User: A tyrosine near two lysines marks a site on the putative ADA regulatory protein from Lactobacillales. I have a nanobody to consider against it.

Target: MSNHVWVTEIDYVLNQHYAENITLDELAARVHGSKSHLRHVYKAQTGITPQQKLVTIRLSHAEHQLTNSSHSVAQIGRAVGIPNTAYFIKLFKKHYGVSPLQYRLAN

Starting nanobody: DVQLVESGGGLVQPGGSLRLSCAYSGSIDNIFIMDWYRQAPGKERELVAGIFPGSTPGADSTNYADSVKGRFTISRDSAKNTVYLQMNSLKPEDTAVYYCNADLLEDDEQYNYWGQGTQVTVSS

Predicted structure:
Amino acid sequence: MSNHVWVTEIDYVLNQHYAENITLDELAARVHGSKSHLRHVYKAQTGITPQQKLVTIRLSHAEHQLTNSSHSVAQIGRAVGIPNTAYFIKLFKKHYGVSPLQYRLAN
Amino acid sequence: DVQLVESGGGLVQPGGSLRLSCAYSGSIDNIFIMDWYRQAPGKERELVAGIFPGSTPGADSTNYADSVKGRFTISRDSAKNTVYLQMNSLKPEDTAVYYCNADLLEDDEQYNYWGQGTQVTVSS
Repeated sequence: MSNHVWVTEIDYVLNQHYAENITLDELAARVHGSKSHLRHVYKAQTGITPQQKLVTIRLSHAEHQLTNSSHSVAQIGRAVGIPNTAYFIKLFKKHYGVSPLQYRLAN
Repeated sequence: DVQLVESGGGLVQPGGSLRLSCAYSGSIDNIFIMDWYRQAPGKERELVAGIFPGSTPGADSTNYADSVKGRFTISRDSAKNTVYLQMNSLKPEDTAVYYCNADLLEDDEQYNYWGQGTQVTVSS
């Protein structure tokens, strides 16, 4: 039963290395498969792409840093692997409904 | 590159319904934000609804302009690479060209892609 094992292994790698530039080639190598097959299996099992999952993980870590540190929004974006600050703010707001600064001030 | 194709527009009476579709293709792995915009004659293009995929099925984050809340619903079918806008209780002020927009980041640069638009006309 390889498809469930693939998703679990990919999720493990994404969670352990979320701040790094993880390539689809690296993920595919972990499961001894092609990038195309990995994309298909992961999306069929989870409903999202591995890249979408990675962004969600990064935003979760950013949310934690907003409430548990005094780092700037730009510093947090870089630390979680989304160094484009304007795009980080946009993604965070789309996912959490408020800007990172608003999130910090309310929590 | 990303290609977006809208469909489902048309002429409808007030109170009617339409479902718009936005099919996306190309280099789609990095698409995280999909939005519907509209532009009425003589008006600025405005955000109508947006969707951000959730980490689990059914957990998508959605947002709506105040003028459409409770009447419009954005959704996605990832297997078909399609985003939908279900428009209920249509009003004449909903008349506009509706555009699909995808937002992605590639090599630390933000890119926006737009469809050609689909006309929605609500008139008695």

Reply: That tyrosine is target Y87, and the lysines are K90 and K94. Numbering runs sequentially along each chain, without an antibody scheme. Every swap is in the binder and is judged against the parent sequence, the best design so far. All structures and outcomes here are computed predictions, plausible but unmeasured.

User: Binder P57 in CDR2 grazes target T46, and D108 in CDR3 has a backbone hydrogen bond to target N84. Is P57I with D108F an upgrade?

Reply: No, it's a large predicted downgrade, with no reliable placement on the target. Losing proline's rigidity or adding greasy side chains may unsettle the loops, but the contacts don't single out either swap.

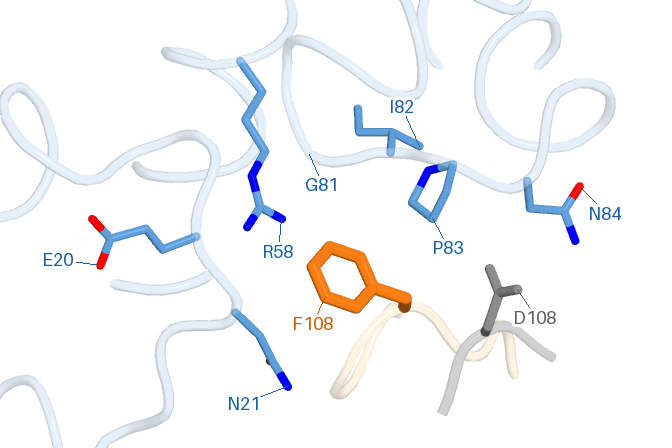
D108F near target N21, P83 and N84, with the old side chain gray, the new one orange and target residues blue. The close-ups each come from a single predicted structure, whose polar contacts are dashed; some don't hold up in repeat predictions, and the text doesn't count them.

User: F32 in CDR1 lies against target Q51, Q52, V55, Y87 and L91, while D108 bonds to target N84 and Q110 touches Y87. What affinity change is expected from F32M, D108E and Q110E?

Reply: A large predicted increase, and this mutant becomes the parent sequence. M32 keeps its neighbours except Y87. E108 keeps the backbone bond and reaches target P83, while E110 stays on Y87 and adds a salt bridge to K90. Binder F52 gains target V55, and binder L105 leaves N84. The new charge pair and flexible methionine may both help, though neither is tested alone.

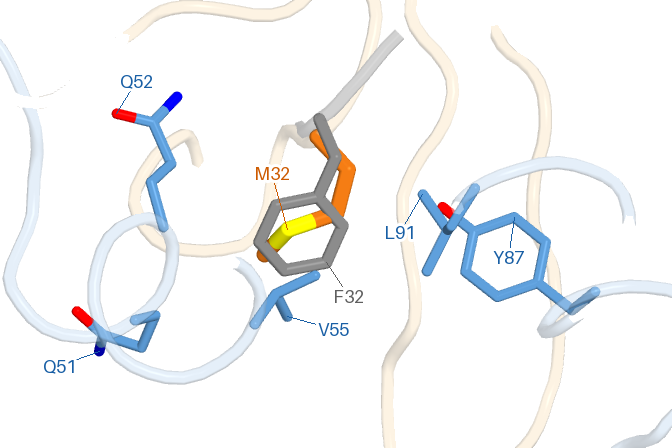
F32M among target Q51, Q52, V55, Y87 and L91.

User: D35 forms a salt bridge with target K94, G50 skims that lysine, and F52 rests on target V55, L59, K94 and H95. Characterise the effect of D35S, G50A and F52L.

Reply: Very unfavourable: predicted binding suffers, and no convincing complex emerges. Serine removes the charge and leucine shrinks the hydrophobic surface, so the mutant probably loosens two holds around K94.

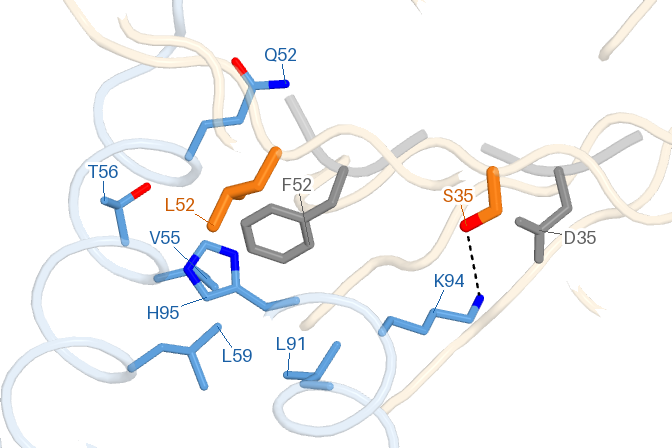
F52L and D35S beside target V55, L59, K94 and H95.

User: D35 pairs with target K94, while L104 in CDR3 only brushes Y87. Tell me if D35N with L104F compromises binding.

Reply: Yes, modelled binding is badly compromised, and the docking is uncertain. Asparagine keeps aspartate's shape without its charge, which suggests the salt bridge matters, although the bulkier F104 could also be responsible.

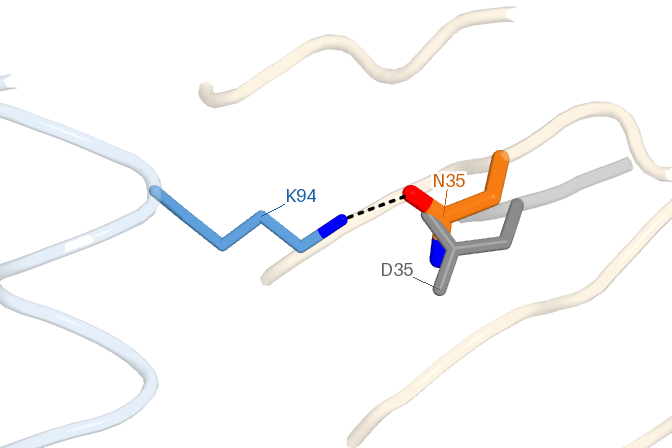
D35N next to target K94.

User: Is F52P with L104Q an upgrade? F52 covers the target patch around V55 and L59, and L104 sits at the edge of Y87.

Reply: No, the prediction is a steep downgrade, without a dependable binding position. Proline cannot span the surface that a phenyl ring covers, and it may distort the CDR2 backbone too.

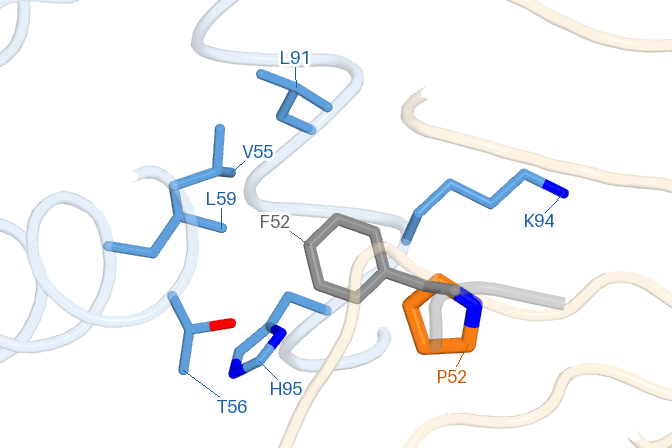
F52P facing target V55, L59, K94 and H95.

User: D29 has a salt bridge to target R39 and a backbone bond to target T49, and G50 is just within reach of K94. What is the expected affinity change for D29Y with G50Q?

Reply: A large decrease is expected, and the new contacts are unresolved. Tyrosine cannot balance the arginine's charge, and glutamine may crowd a spot where glycine needs almost no room.

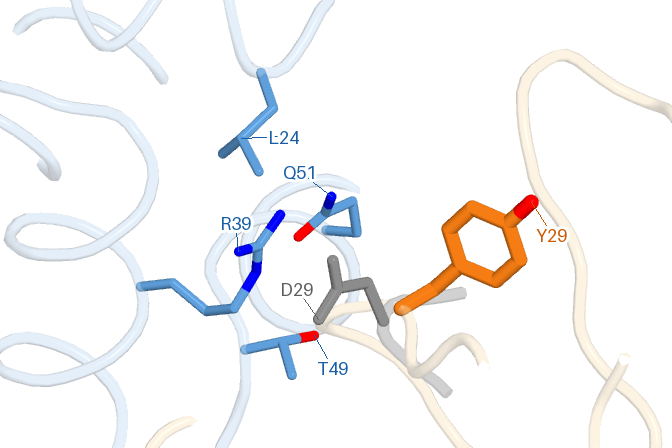
D29Y overlaid on the parent's pose, near target L24, R39, T49 and Q51.

User: D103 lies against target Y87, hydrogen-bonds to it and pairs with K90. F52 contacts target V55, L59, K94 and H95. Characterise F52R with D103Y.

Reply: Strongly unfavourable for computed binding, with no settled arrangement. Arginine brings positive charge toward K94 while tyrosine removes negative charge beside K90, and both probably suit this lysine-bearing helix poorly.

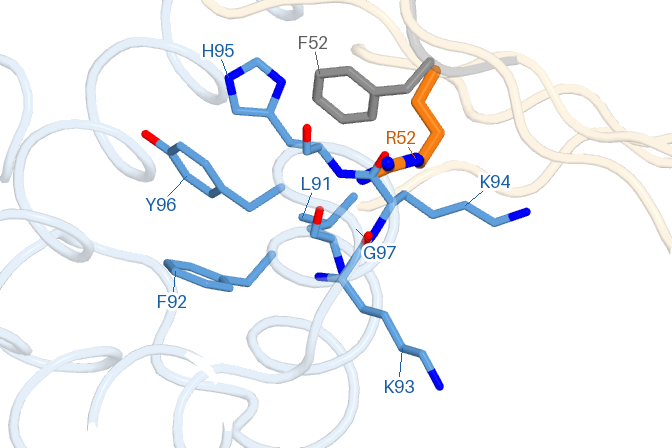
F52R superimposed on the parent's pose, by target L91, K94 and H95.

User: Does D103L with N112W compromise binding? D103 engages target Y87 and K90, whereas N112 hardly reaches K90.

Reply: Yes, severely, according to a prediction that yields no trustworthy complex. Leucine is close to aspartate in size, but its side chain offers neither a salt bridge nor a hydrogen bond. The large tryptophan may add crowding.

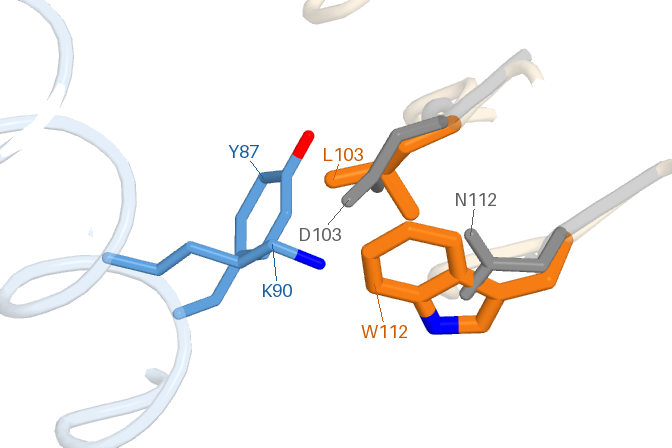
N112W and D103L laid onto the parent's pose, with target Y87 and K90.

User: M32 nestles among target Q51, Q52, V55 and L91, G50 grazes K94, and L105 leans on Y87. Are M32L, G50K and L105V together an upgrade?

Reply: No, they're a major predicted downgrade, and the nanobody's position is unclear. K50 could repel target K94, while branched L32 and shorter V105 may fit less snugly. Their shares cannot be separated.

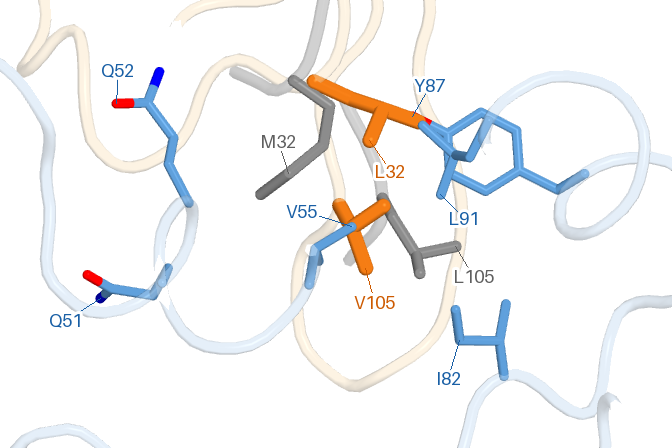
M32L and L105V overlaid on the parent's pose, near target Q52, V55, Y87 and L91.

User: L104 lightly touches target Y87, and E110 rests on that ring while pairing with K90. What affinity change is expected for L104M with E110I?

Reply: None to speak of is predicted, so the parent sequence stays. M104 makes no lasting contact. I110 loses the salt bridge but lies against target N84 and Y87, and binder N30 gains target Q51. The added packing may offset the lost charge pair.

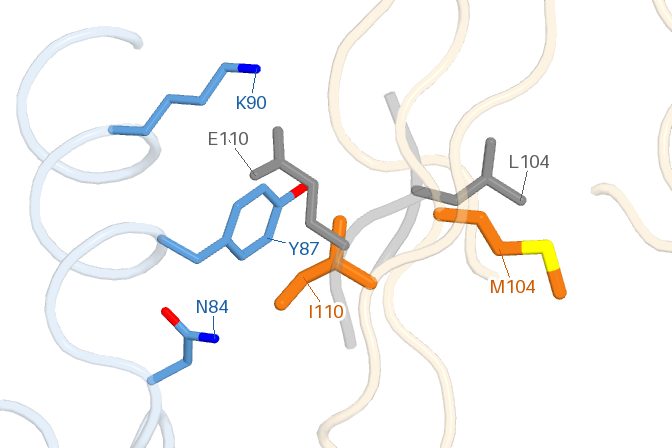
E110I and L104M around target N84, Y87 and K90.

User: D35 pairs with target K94, and S55 in CDR2 touches target K53. Characterise D35T with S55R.

Reply: Unfavourable: modelled binding suffers greatly, leaving no credible docking. Threonine gives up the charge that attracts K94, and arginine puts a positive group near another lysine, so electrostatics is a plausible cause at both positions.

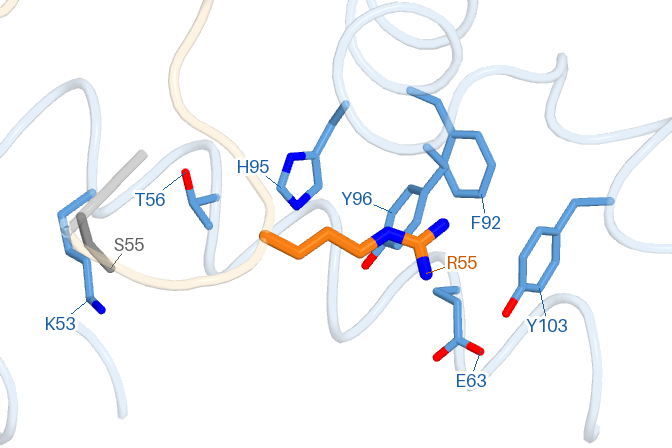
S55R placed on the parent's pose, near target K53, T56 and H95.

User: L104 skims target Y87, and E108 touches target P83 with a backbone bond to N84. Tell me if L104V with E108F compromises binding.

Reply: It doesn't; it strengthens predicted binding, and both swaps enter the parent sequence. V104 still only skims Y87. F108 lies against target N21 and P83 without the backbone bond, and binder D29 and N30 gain contact with target Q51. The ring's broader surface may help, or valine may subtly reshape CDR3.

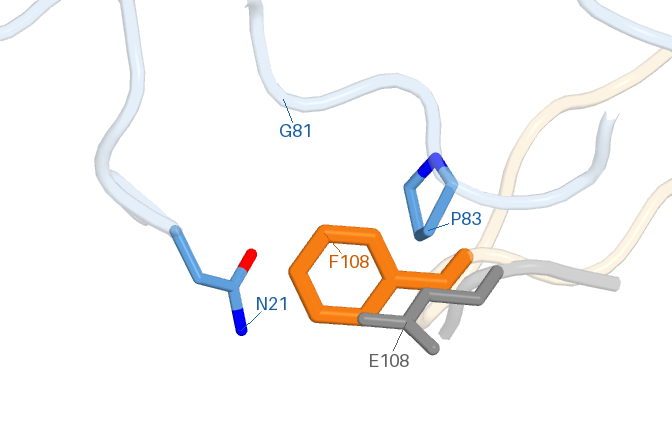
E108F beside target N21, G81 and P83.

User: S55 now sits at the fringe of target T46, I48 and K53, and D103 still holds Y87 and K90. Is S55H with D103Y an upgrade?

Reply: No, it's a sharp downgrade in the prediction, with no well-defined complex. Each mutant replacing D103 fares poorly, which points to a need for that small acid, though each also carries another swap.

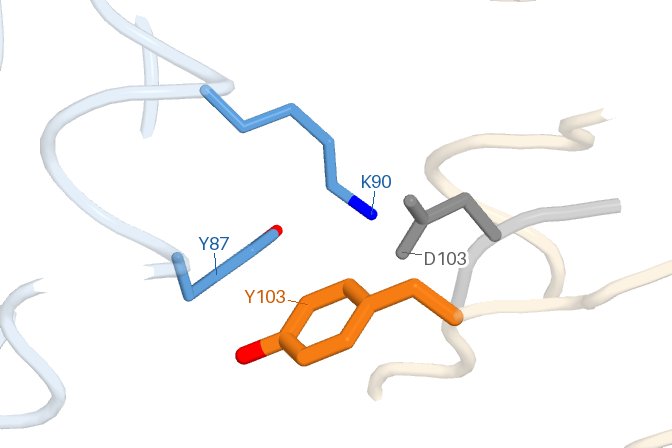
D103Y with target Y87 and K90.

User: I31 has a backbone bond to target Q52, and M32 meets target Q51, Q52, V55 and L91. How is affinity expected to change with I31H and M32V?

Reply: Computed affinity falls a long way, and the contacts become uncertain. Valine probably lacks methionine's reach. Histidine could keep a backbone bond, so any harm from it may come through the shape of CDR1.

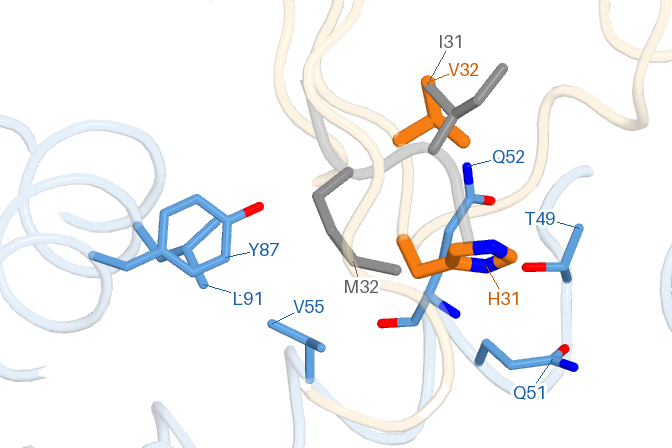
M32V and I31H superimposed on the parent's pose, among target Q51, Q52, V55 and L91.

User: D29 pairs with target R39, bonds to T49 and touches Q51, while M32 reaches across to target V55 and L91. Characterise D29N with M32V.

Reply: Highly unfavourable: predicted binding suffers, and no placement is reliable. M32V again accompanies a loss, but neutralising D29 removes the charge pairing with R39, so either could be the cause.

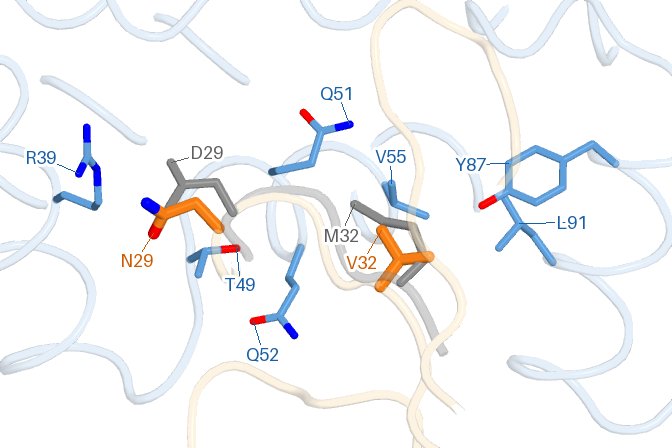
D29N and M32V near target R39, T49, Q51, V55 and L91.

User: P53 in CDR2 rests on target Q52, and F108 on target N21 and P83. Does P53Q with F108E compromise binding?

Reply: No, modelled binding strengthens, making this the parent sequence. Q53 keeps Q52, and E108 touches only P83. Binder G54 gains a backbone bond to target T56, binder P57 meets target G47, and D29 settles against T49, although binder R76 loses its bond to G47. Since position 108 simply returns to glutamate, the likelier explanation is that removing proline lets CDR2 fit more closely.

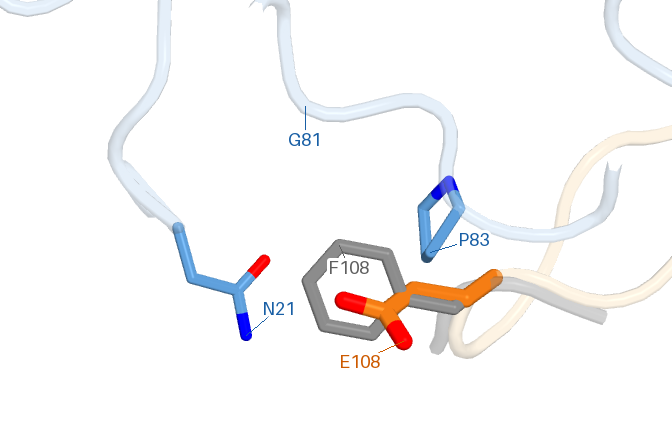
F108E alongside target N21, G81 and P83.

User: F52 spans target V55, L59, K94 and H95, and E108 touches P83. Is F52M with E108A an upgrade?

Reply: No, it's a large predicted downgrade. M52 keeps K94 and H95 but loses V55 and L59, and A108 has no stable contact. Binder Q53, G54 and P57 also lose their holds on target Q52, T56 and G47. This suggests that the phenyl ring seats much of CDR2, though A108 may contribute to the loss.

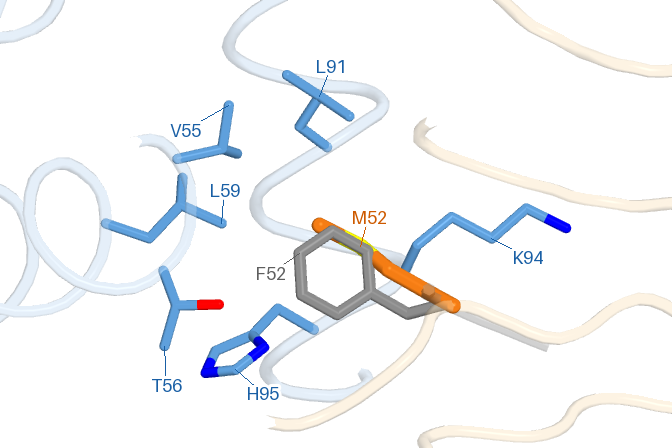
F52M facing target V55, T56, L59, K94 and H95.

User: I33 lies against target K90, L91 and K94, and E108 against P83. What is the expected affinity change for I33D with E108M?

Reply: A steep predicted decrease, with no clear bound arrangement. Nearby lysines might seem to invite an acid, but isoleucine probably covers their hydrocarbon stems and L91, where burying a charge is costly. The part played by M108 is unknown.

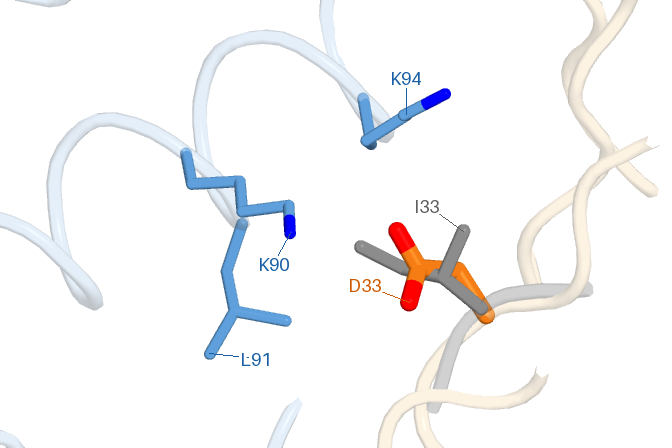
I33D overlaid on the parent's pose, against target K90, L91 and K94.

User: Which design is best overall?

Reply: The one carrying F32M, P53Q, L104V, D108E and Q110E. Its predicted binding is far better than the starting nanobody's, and its interface is modelled with confidence.

Final nanobody: DVQLVESGGGLVQPGGSLRLSCAYSGSIDNIMIMDWYRQAPGKERELVAGIFQGSTPGADSTNYADSVKGRFTISRDSAKNTVYLQMNSLKPEDTAVYYCNADVLEDEEEYNYWGQGTQVTVSS

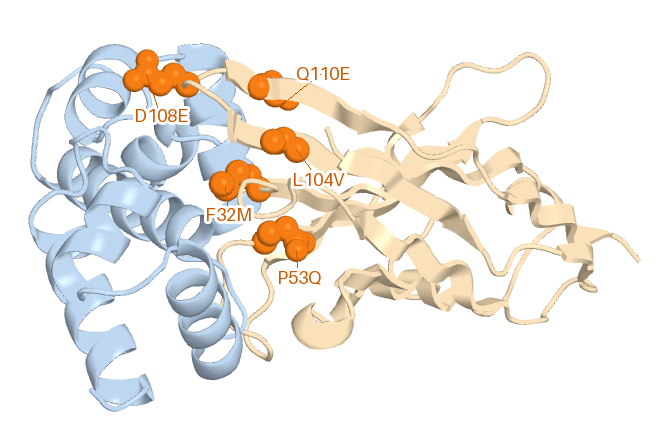
The whole final complex, with the target pale blue, the binder pale orange and side chains that differ from the start as orange spheres.

User: What does this target want from a binder?

Reply: The predictions favor a hydrophobic centre bordered by acids, though the swaps come in groups and individual roles remain inferences. In the centre, they favor binder M32, I33 and aromatic F52 over target V55, L59 and L91. Around it, they favor binder D29 facing target R39, D35 facing K94, and D103 serving both Y87 and K90.

There is more latitude at binder positions 104, 108 and 110: valine is accepted at 104, glutamate or phenylalanine at 108, and glutamate or isoleucine at 110. Glutamine at 53 may help CDR2 settle. The predictions argue against neutralising those aspartates, replacing the ring at 52, shortening residue 32, burying charge at 33, enlarging G50, or bringing positive side chains toward the target's lysines.